User: A histidine on a strand of a bacterial SET domain-containing protein hydrogen-bonds to a 68-residue minibinder through both its side chain and its backbone.

The target is: MVIAETDSRFEVRPSGVPGAGAGLFARVDLPAGAELEVVGVLVERDSPPDFCSHFADCHKFRVGEKWLLVPLGFGGMVNHSDAPNTTHHVRGDRVFLRTLRPVAAGEELFLCYAPAARTRMGLI

The starting binder is: SVYFGFPDDLEPLNEELSDIIIDMAEKGMSDADAAELYAEQIRILDSGLTAEEAREEFLKLAEEFKKR

Predicted structure:
């Protein structure tokens, strides 16, 4: 694993979704509203740093009008589900995942990707 | 580039509406209902509505979920 642990309440393991590779999991029981910061680097959208980080294209988060957060920690490892248990939100220049309901230790975390984002990723 | 997120006028609304679902889940909404309502929230925010229109649509839907 080349991605460092950013929060000990979480871990990265092979996803339960066929073909999805790695996924993000709860290591402990989490209440509703528990948060994980998506640690990463802000780059300007459509700039050389953005173009040079194509390895993360399906994991970047919009921050304001002109920035993208390129994840460097566990928060970027969350996969899509039509039955998600997390949401994302932006506070200033920081991005967080937040649980929508209590999540049991060992349960995989999922985000629901917007249809437009899924289309751009070739998922629908 | 491929990325997640909503335009600036809708991003704060996504957080606001998500907090409503979290509160409903804490007050007994089932896991299945919370997931369904959140998926509908994402669809509403991705539909081209204004923030005011999207909020109204979501709140109407949330009230229907409370009757379940």
């Amino acid at each position: 694993m080349v991605i460092a642990e950013t929060d000990s309440r979480f871990e990265v393991r092979p996803s339960g979704v066929p073909g999805a590779g790695a996924g993000l999991f709860a290591r402990v029981d989490l209440p509703a509203g528990a948060e994980l910061e998506v640690v990463g680097v802000l780059v300007e959208r459509d700039s050389p740093p953005d173009f040079c980080s194509h390895f993360a294209d399906c994991h970047k988060f919009r921050v304001g009008e002109k920035w993208l957060l390129v994840p460097l920690g566990f928060g970027g490892m969350v996969n899509h589900s039509d039955a998600p248990n997390t949401t994302h939100h932006v506070r200033g220049d920081r991005v967080f995942l937040r649980t929508l309901r209590p999540v049991a230790a060992g349960e995989e975390l999922f985000l629901c990707y917007a249809p437009a984002a899924r289309t751009r990723m070739g998922l629908i | 580039s491929v990325y997640f997120g909503f335009p600036d006028d809708l991003e704060p609304l996504n957080e606001e509406l998500s907090d409503i679902i979290i509160d409903m889940a804490e007050k007994g909404m089932s896991d299945a209902d919370a997931a369904e309502l959140y998926a509908e929230q994402i669809r509403i925010l991705d539909s081209g509505l204004t923030a005011e229109e999207a909020r109204e649509e979501f709140l109407k839907l949330a009230e229907e979920f409370k009757k379940r």

How do they fit together?

Reply: That histidine, target H88, meets E11 and N14 in the binder's first helix. The binder's opening loop pairs with the backbone of target K60 and R62, and its second helix lies against target loops. These structures and all the outcomes are predictions, with no affinity measurements behind them.

User: What does Y3N do? This loop tyrosine lies against target R45, K60, R62 and L68.

Reply: The replacement is predicted to be neutral, so the starting design stays. Asparagine keeps only target L68 and a backbone hydrogen bond to R120, suggesting that the ring's other contacts add little.

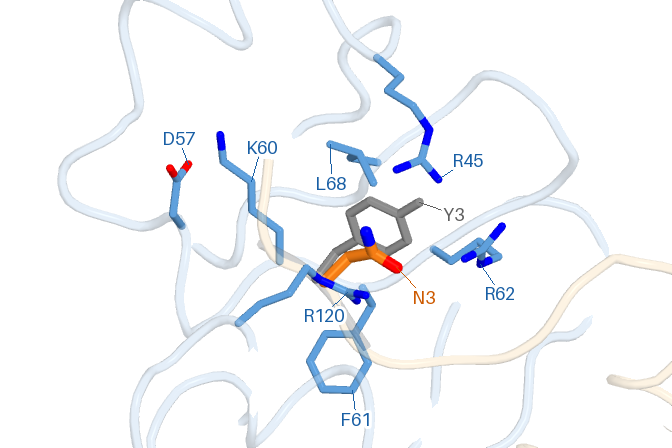
Y3N is shown near target R45, K60, R62 and L68, with the old side chain gray, the new orange and target residues blue. Each close-up shows one of several predicted models, with close polar atoms joined by dashes; the text counts only contacts that most of the models share.

User: And A32D, at a second-helix position with no steady target contact?

Reply: The prediction is neutral, and alanine stays. Aspartate finds no partner either, which probably explains the indifference.

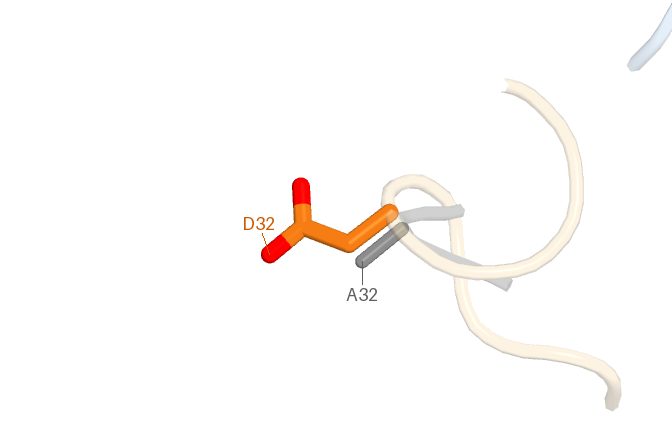
Binder A32D is shown, with no target residue close enough to draw.

User: What about I42V, where the second helix touches target A114?

Reply: This mutant is predicted to be beneficial and becomes the best design so far. Valine keeps target A114 and adds C112. Being one carbon smaller, it may let the helix settle closer.

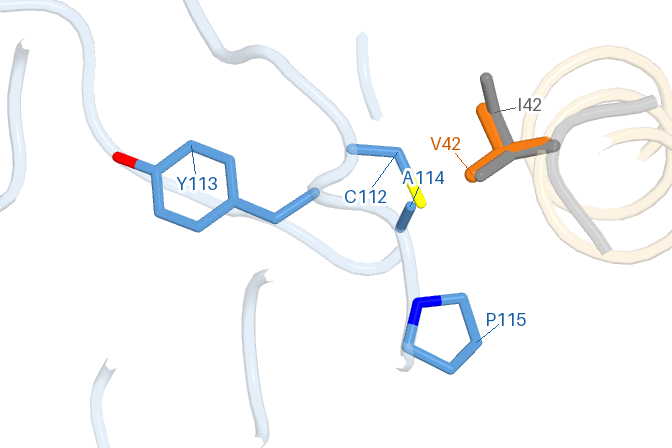
I42V appears beside target C112 and A114.

User: Binder S1 hydrogen-bonds to target D50 and K60. How does S1W fare?

Reply: It is predicted to be deleterious and is dropped. No reliable binding arrangement emerges, perhaps because a bulky indole suits this charged spot poorly.

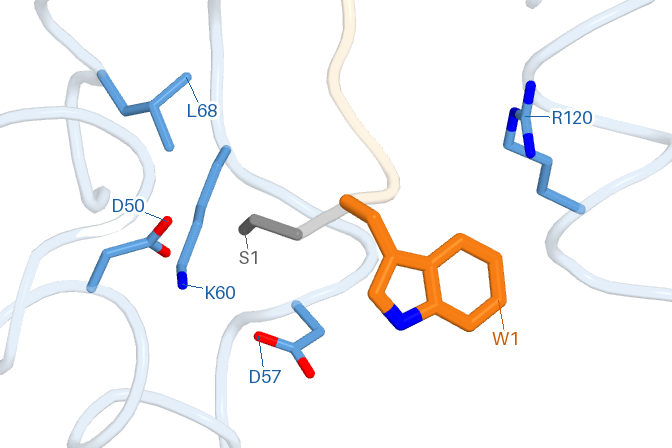
S1W is drawn with target D50, D57 and K60.

User: What of A35F, where the second helix rests on target A83 and P84?

Reply: The predicted effect is strongly deleterious. The binder cannot be placed with confidence, and a likely reason is that a phenyl ring overfills a space suited to a methyl group.

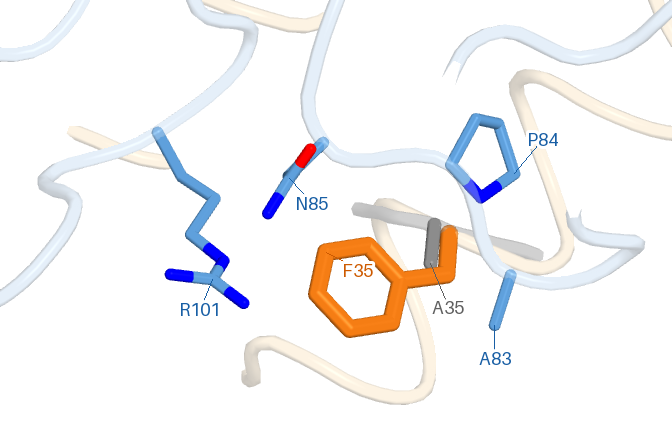
A35F appears near target A83 and P84.

User: How about G5E/E15T/A35I? Loop G5 grazes target R62 and H88. First-helix E15 touches target H89 and forms salt bridges with R91 and R98, while binder A35 meets target A83 and P84.

Reply: Together they are predicted to be deleterious. The binder docks differently, with E5 on target W67, T15 on target C52, and I35 on target F55 and A56. No single replacement can be blamed.

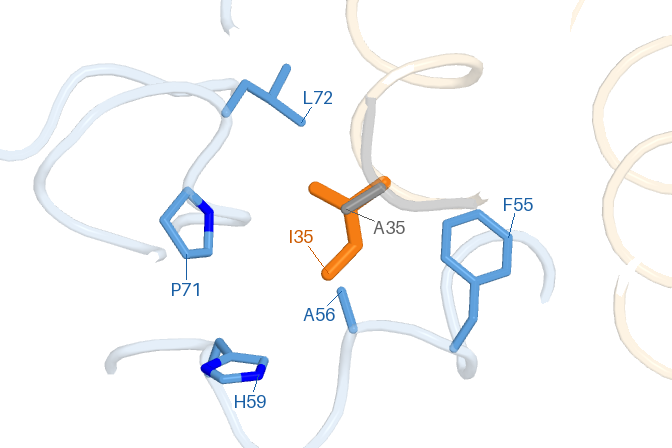
A35I is shown near target F55 and A56, with the old binder laid onto the new pose.

User: What if E15H alone replaces that glutamate beside target H89, R91 and R98?

Reply: Histidine is predicted to be deleterious. It touches and hydrogen-bonds to target H89, but both salt bridges go, and binder A25 loses target R101. The two arginines probably favor a negative charge.

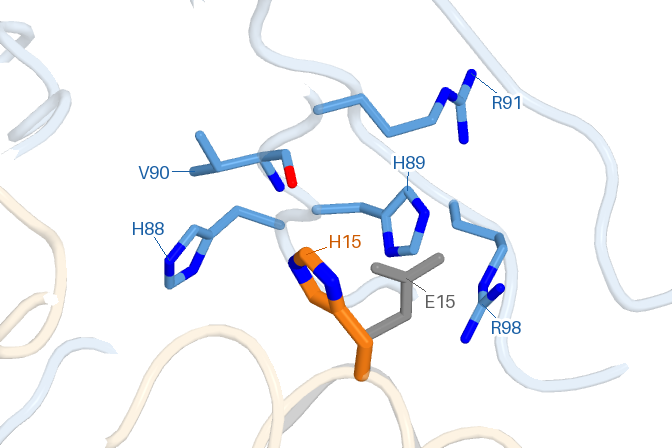
E15H appears with target H89, R91 and R98.

User: Second-helix D46 contacts target A114, P115 and A116, hydrogen-bonding to the A116 backbone. What does D46A do?

Reply: It is predicted to be strongly deleterious, leaving the binder's position uncertain. Alanine lacks the reach and the carboxylate that may secure this end of the helix.

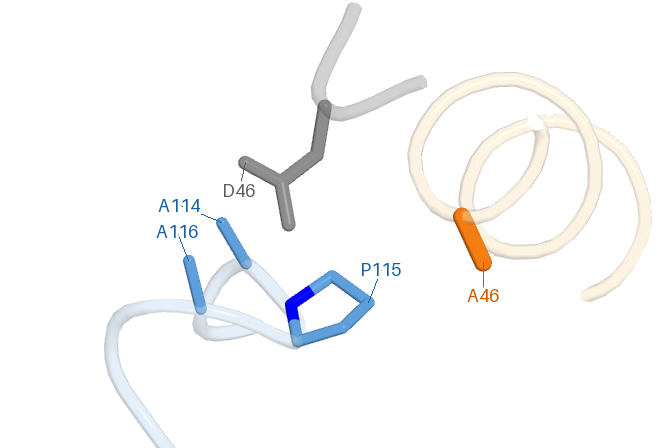
D46A is overlaid on the earlier pose beside target A114, P115 and A116.

User: And P7G/L10F/D31L? Loop P7 brushes target R62, first-helix L10 has no steady partner, and second-helix D31 forms a salt bridge with target R101.

Reply: This mutant is predicted to be deleterious and yields no dependable complex. A looser loop, added bulk or the missing charge could each contribute.

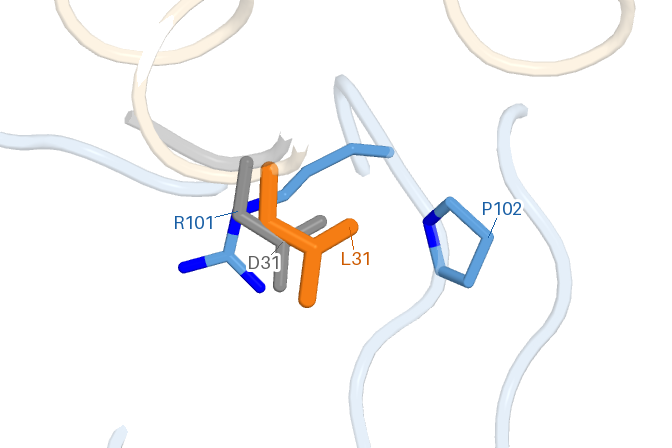
D31L is drawn beside target R101 and P102.

User: First-helix S18 touches and hydrogen-bonds to target T87. What happens with S18K?

Reply: A strongly deleterious effect is predicted, with no trustworthy docking. Lysine is probably too long for serine's place, and it brings positive charge near target arginines.

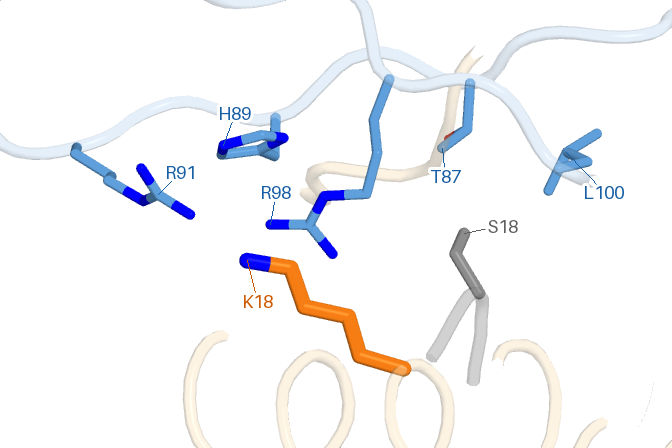
S18K is overlaid on the earlier pose near target T87, R91 and R98.

User: Second-helix Y38 contacts target P84, T87, L100 and C112, with a hydrogen bond to T87. What about Y38G?

Reply: It is predicted to be strongly beneficial and joins I42V in the best design so far. Glycine only skims target P84 and L100, while binder A34 gains target R101. Binder E11 loses its hydrogen bond to target H88, binder E15 its salt bridge to target R98, and binder E26 its contact with target A32. These contacts do not explain the gain, though removing the ring may relieve crowding.

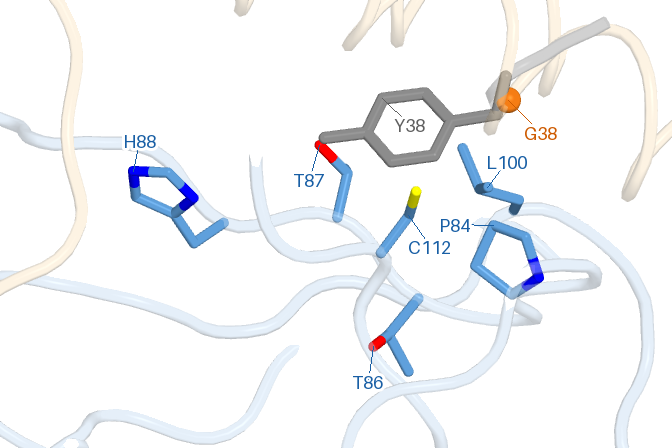
Y38G appears among target P84, T87, L100 and C112.

User: How does V2M/F4L/E26K fare? Loop V2 touches target C58, R120 and M121. Binder F4 sits among target C58, H59, F61, Y113 and M121, and first-helix E26 grazes target A32.

Reply: The combination is predicted to be beneficial, and all three carry forward. Binder L4 keeps the backbone pairing and all those neighbors except target M121. Binder M2 only brushes target D57 and C58, and binder K26 rests on target A32.

Hydrogen bonds form from binder Y3, D8 and E11 to target D50, E65 and H88, respectively, while binder S1 loses its own and Y3 leaves target R62. The loop may sit better, but the credit cannot be divided.

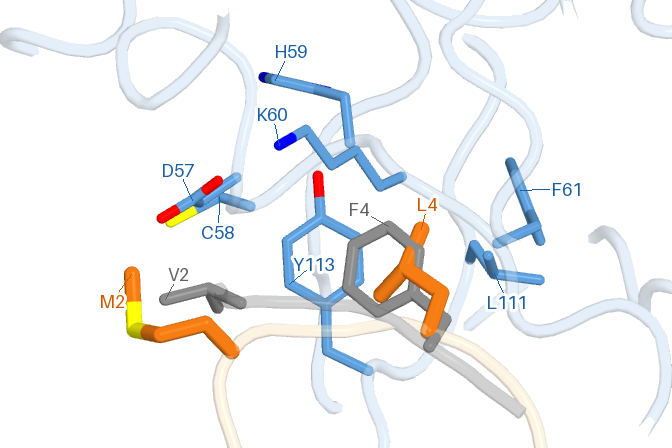
F4L and V2M are shown with target C58, H59, F61 and Y113.

User: What about A25I, where the first helix meets target R101?

Reply: Isoleucine is predicted to be strongly deleterious. It still touches target R101, but binder D8 and E15 lose backbone hydrogen bonds, and binder I22 loses target G33. The branched side chain may push the helix out of position.

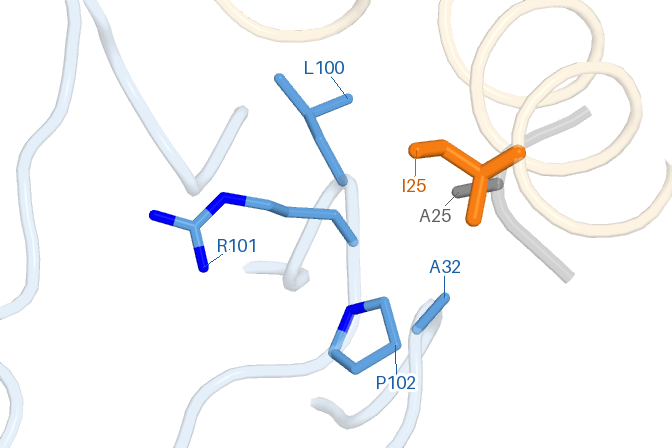
A25I appears near target L100 and R101.

User: And G5L/E15S/I22D? Binder G5 skims target R62 and H88, and binder E15 now meets target H89 with a backbone hydrogen bond to R98. First-helix I22 nestles among target A32, G33, R98 and L100.

Reply: The prediction is strongly deleterious, with no convincing placement. Putting a charge into I22's largely nonpolar contact is one plausible cost, although the other replacements may matter too.

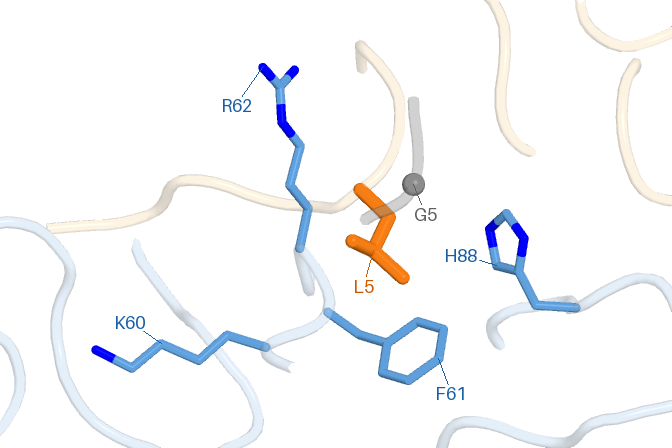
G5L is overlaid on the earlier pose near target R62 and H88.

User: What does P7F/A39R/V42L do? Loop P7 lightly touches target R62 and E65. On the second helix, A39 grazes target D82, P84 and C112, and binder V42 contacts target C112.

Reply: This mutant is predicted to be strongly deleterious, and its binding geometry is unresolved. All three side chains grow, so crowding is plausible, but its source is unclear.

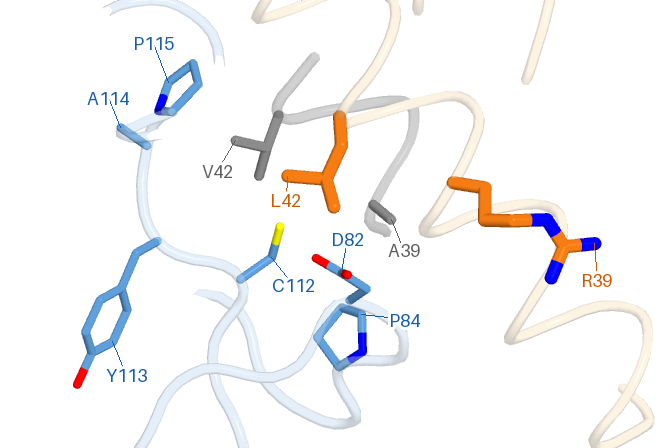
V42L and A39R are overlaid on the earlier pose near target D82, P84 and C112.

User: How about L4I/E15T/A25Y? Binder L4 touches target C58, H59, F61 and Y113, binder E15 meets target H89 and R98, and binder A25 meets target R101.

Reply: The set is predicted to be strongly deleterious. Binder I4 keeps the backbone pairing but trades target C58 and H59 for L111. Binder T15 adds a hydrogen bond to target H89, and binder Y25 adds target P102. The loop gains some contacts, but binder Y3 loses its bond to target D50, and binder I22 loses target A32 and G33. Excess bulk at position 25 would fit the A25I result, though it is not isolated here.

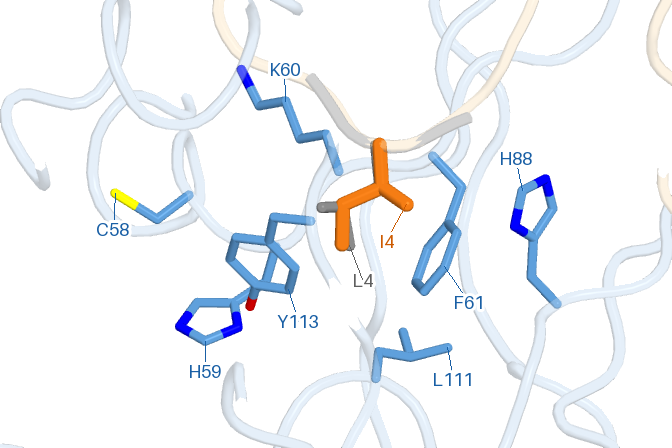
L4I is drawn with target F61, L111 and Y113.

User: Loop F6 lies against target H88. What happens with F6A?

Reply: Alanine is predicted to be deleterious. It makes a backbone hydrogen bond to target H88, and binder E11 gains a bond to target V90, but binder Y3, D8 and E15 each lose one. The ring probably helps steady the loop against the histidine.

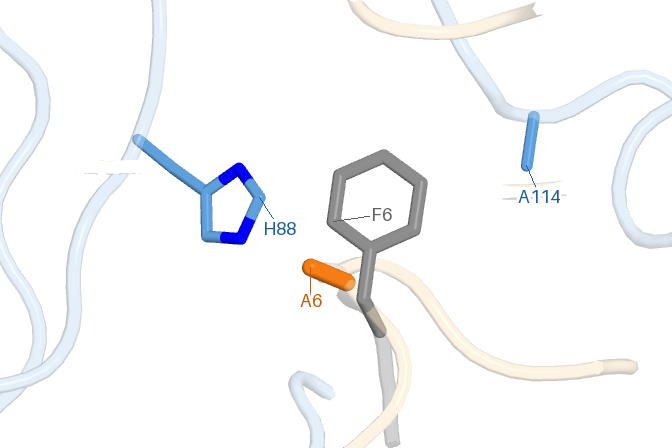
F6A appears beside target H88 and A114.

User: Which design ranks highest overall?

Reply: The mutant carrying V2M/F4L/E26K/Y38G/I42V does, and this set is predicted to be strongly beneficial relative to the start.

Its sequence is: SMYLGFPDDLEPLNEELSDIIIDMAKKGMSDADAAELGAEQVRILDSGLTAEEAREEFLKLAEEFKKR

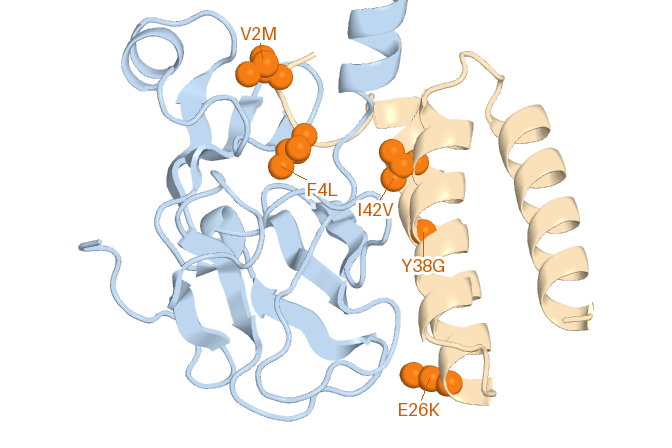
The whole final complex shows the target in pale blue, the binder in pale orange and the side chains that differ from the start as orange spheres.

User: What does this target want from a binder?

Reply: The predictions favor an opening loop paired with the backbone of target K60 and R62, with a hydrophobic residue such as leucine at position 4 and a ring at 6 against target H88. The ring at 3 appears dispensable.

On the first helix, they favor small, polar S18 against target T87 and acidic E15 near target H89 and R98. The modelled interface also uses binder E11 and N14 at target H88, binder D19 at target R98, and hydrophobic binder I22 at target L100, though none is tested alone.

On the second helix, they favor glycine over tyrosine at 38, valine at 42 and aspartate at 46. The main thing to avoid appears to be bulk where the helices approach the target closely, particularly at binder positions 18, 25, 35 and 38.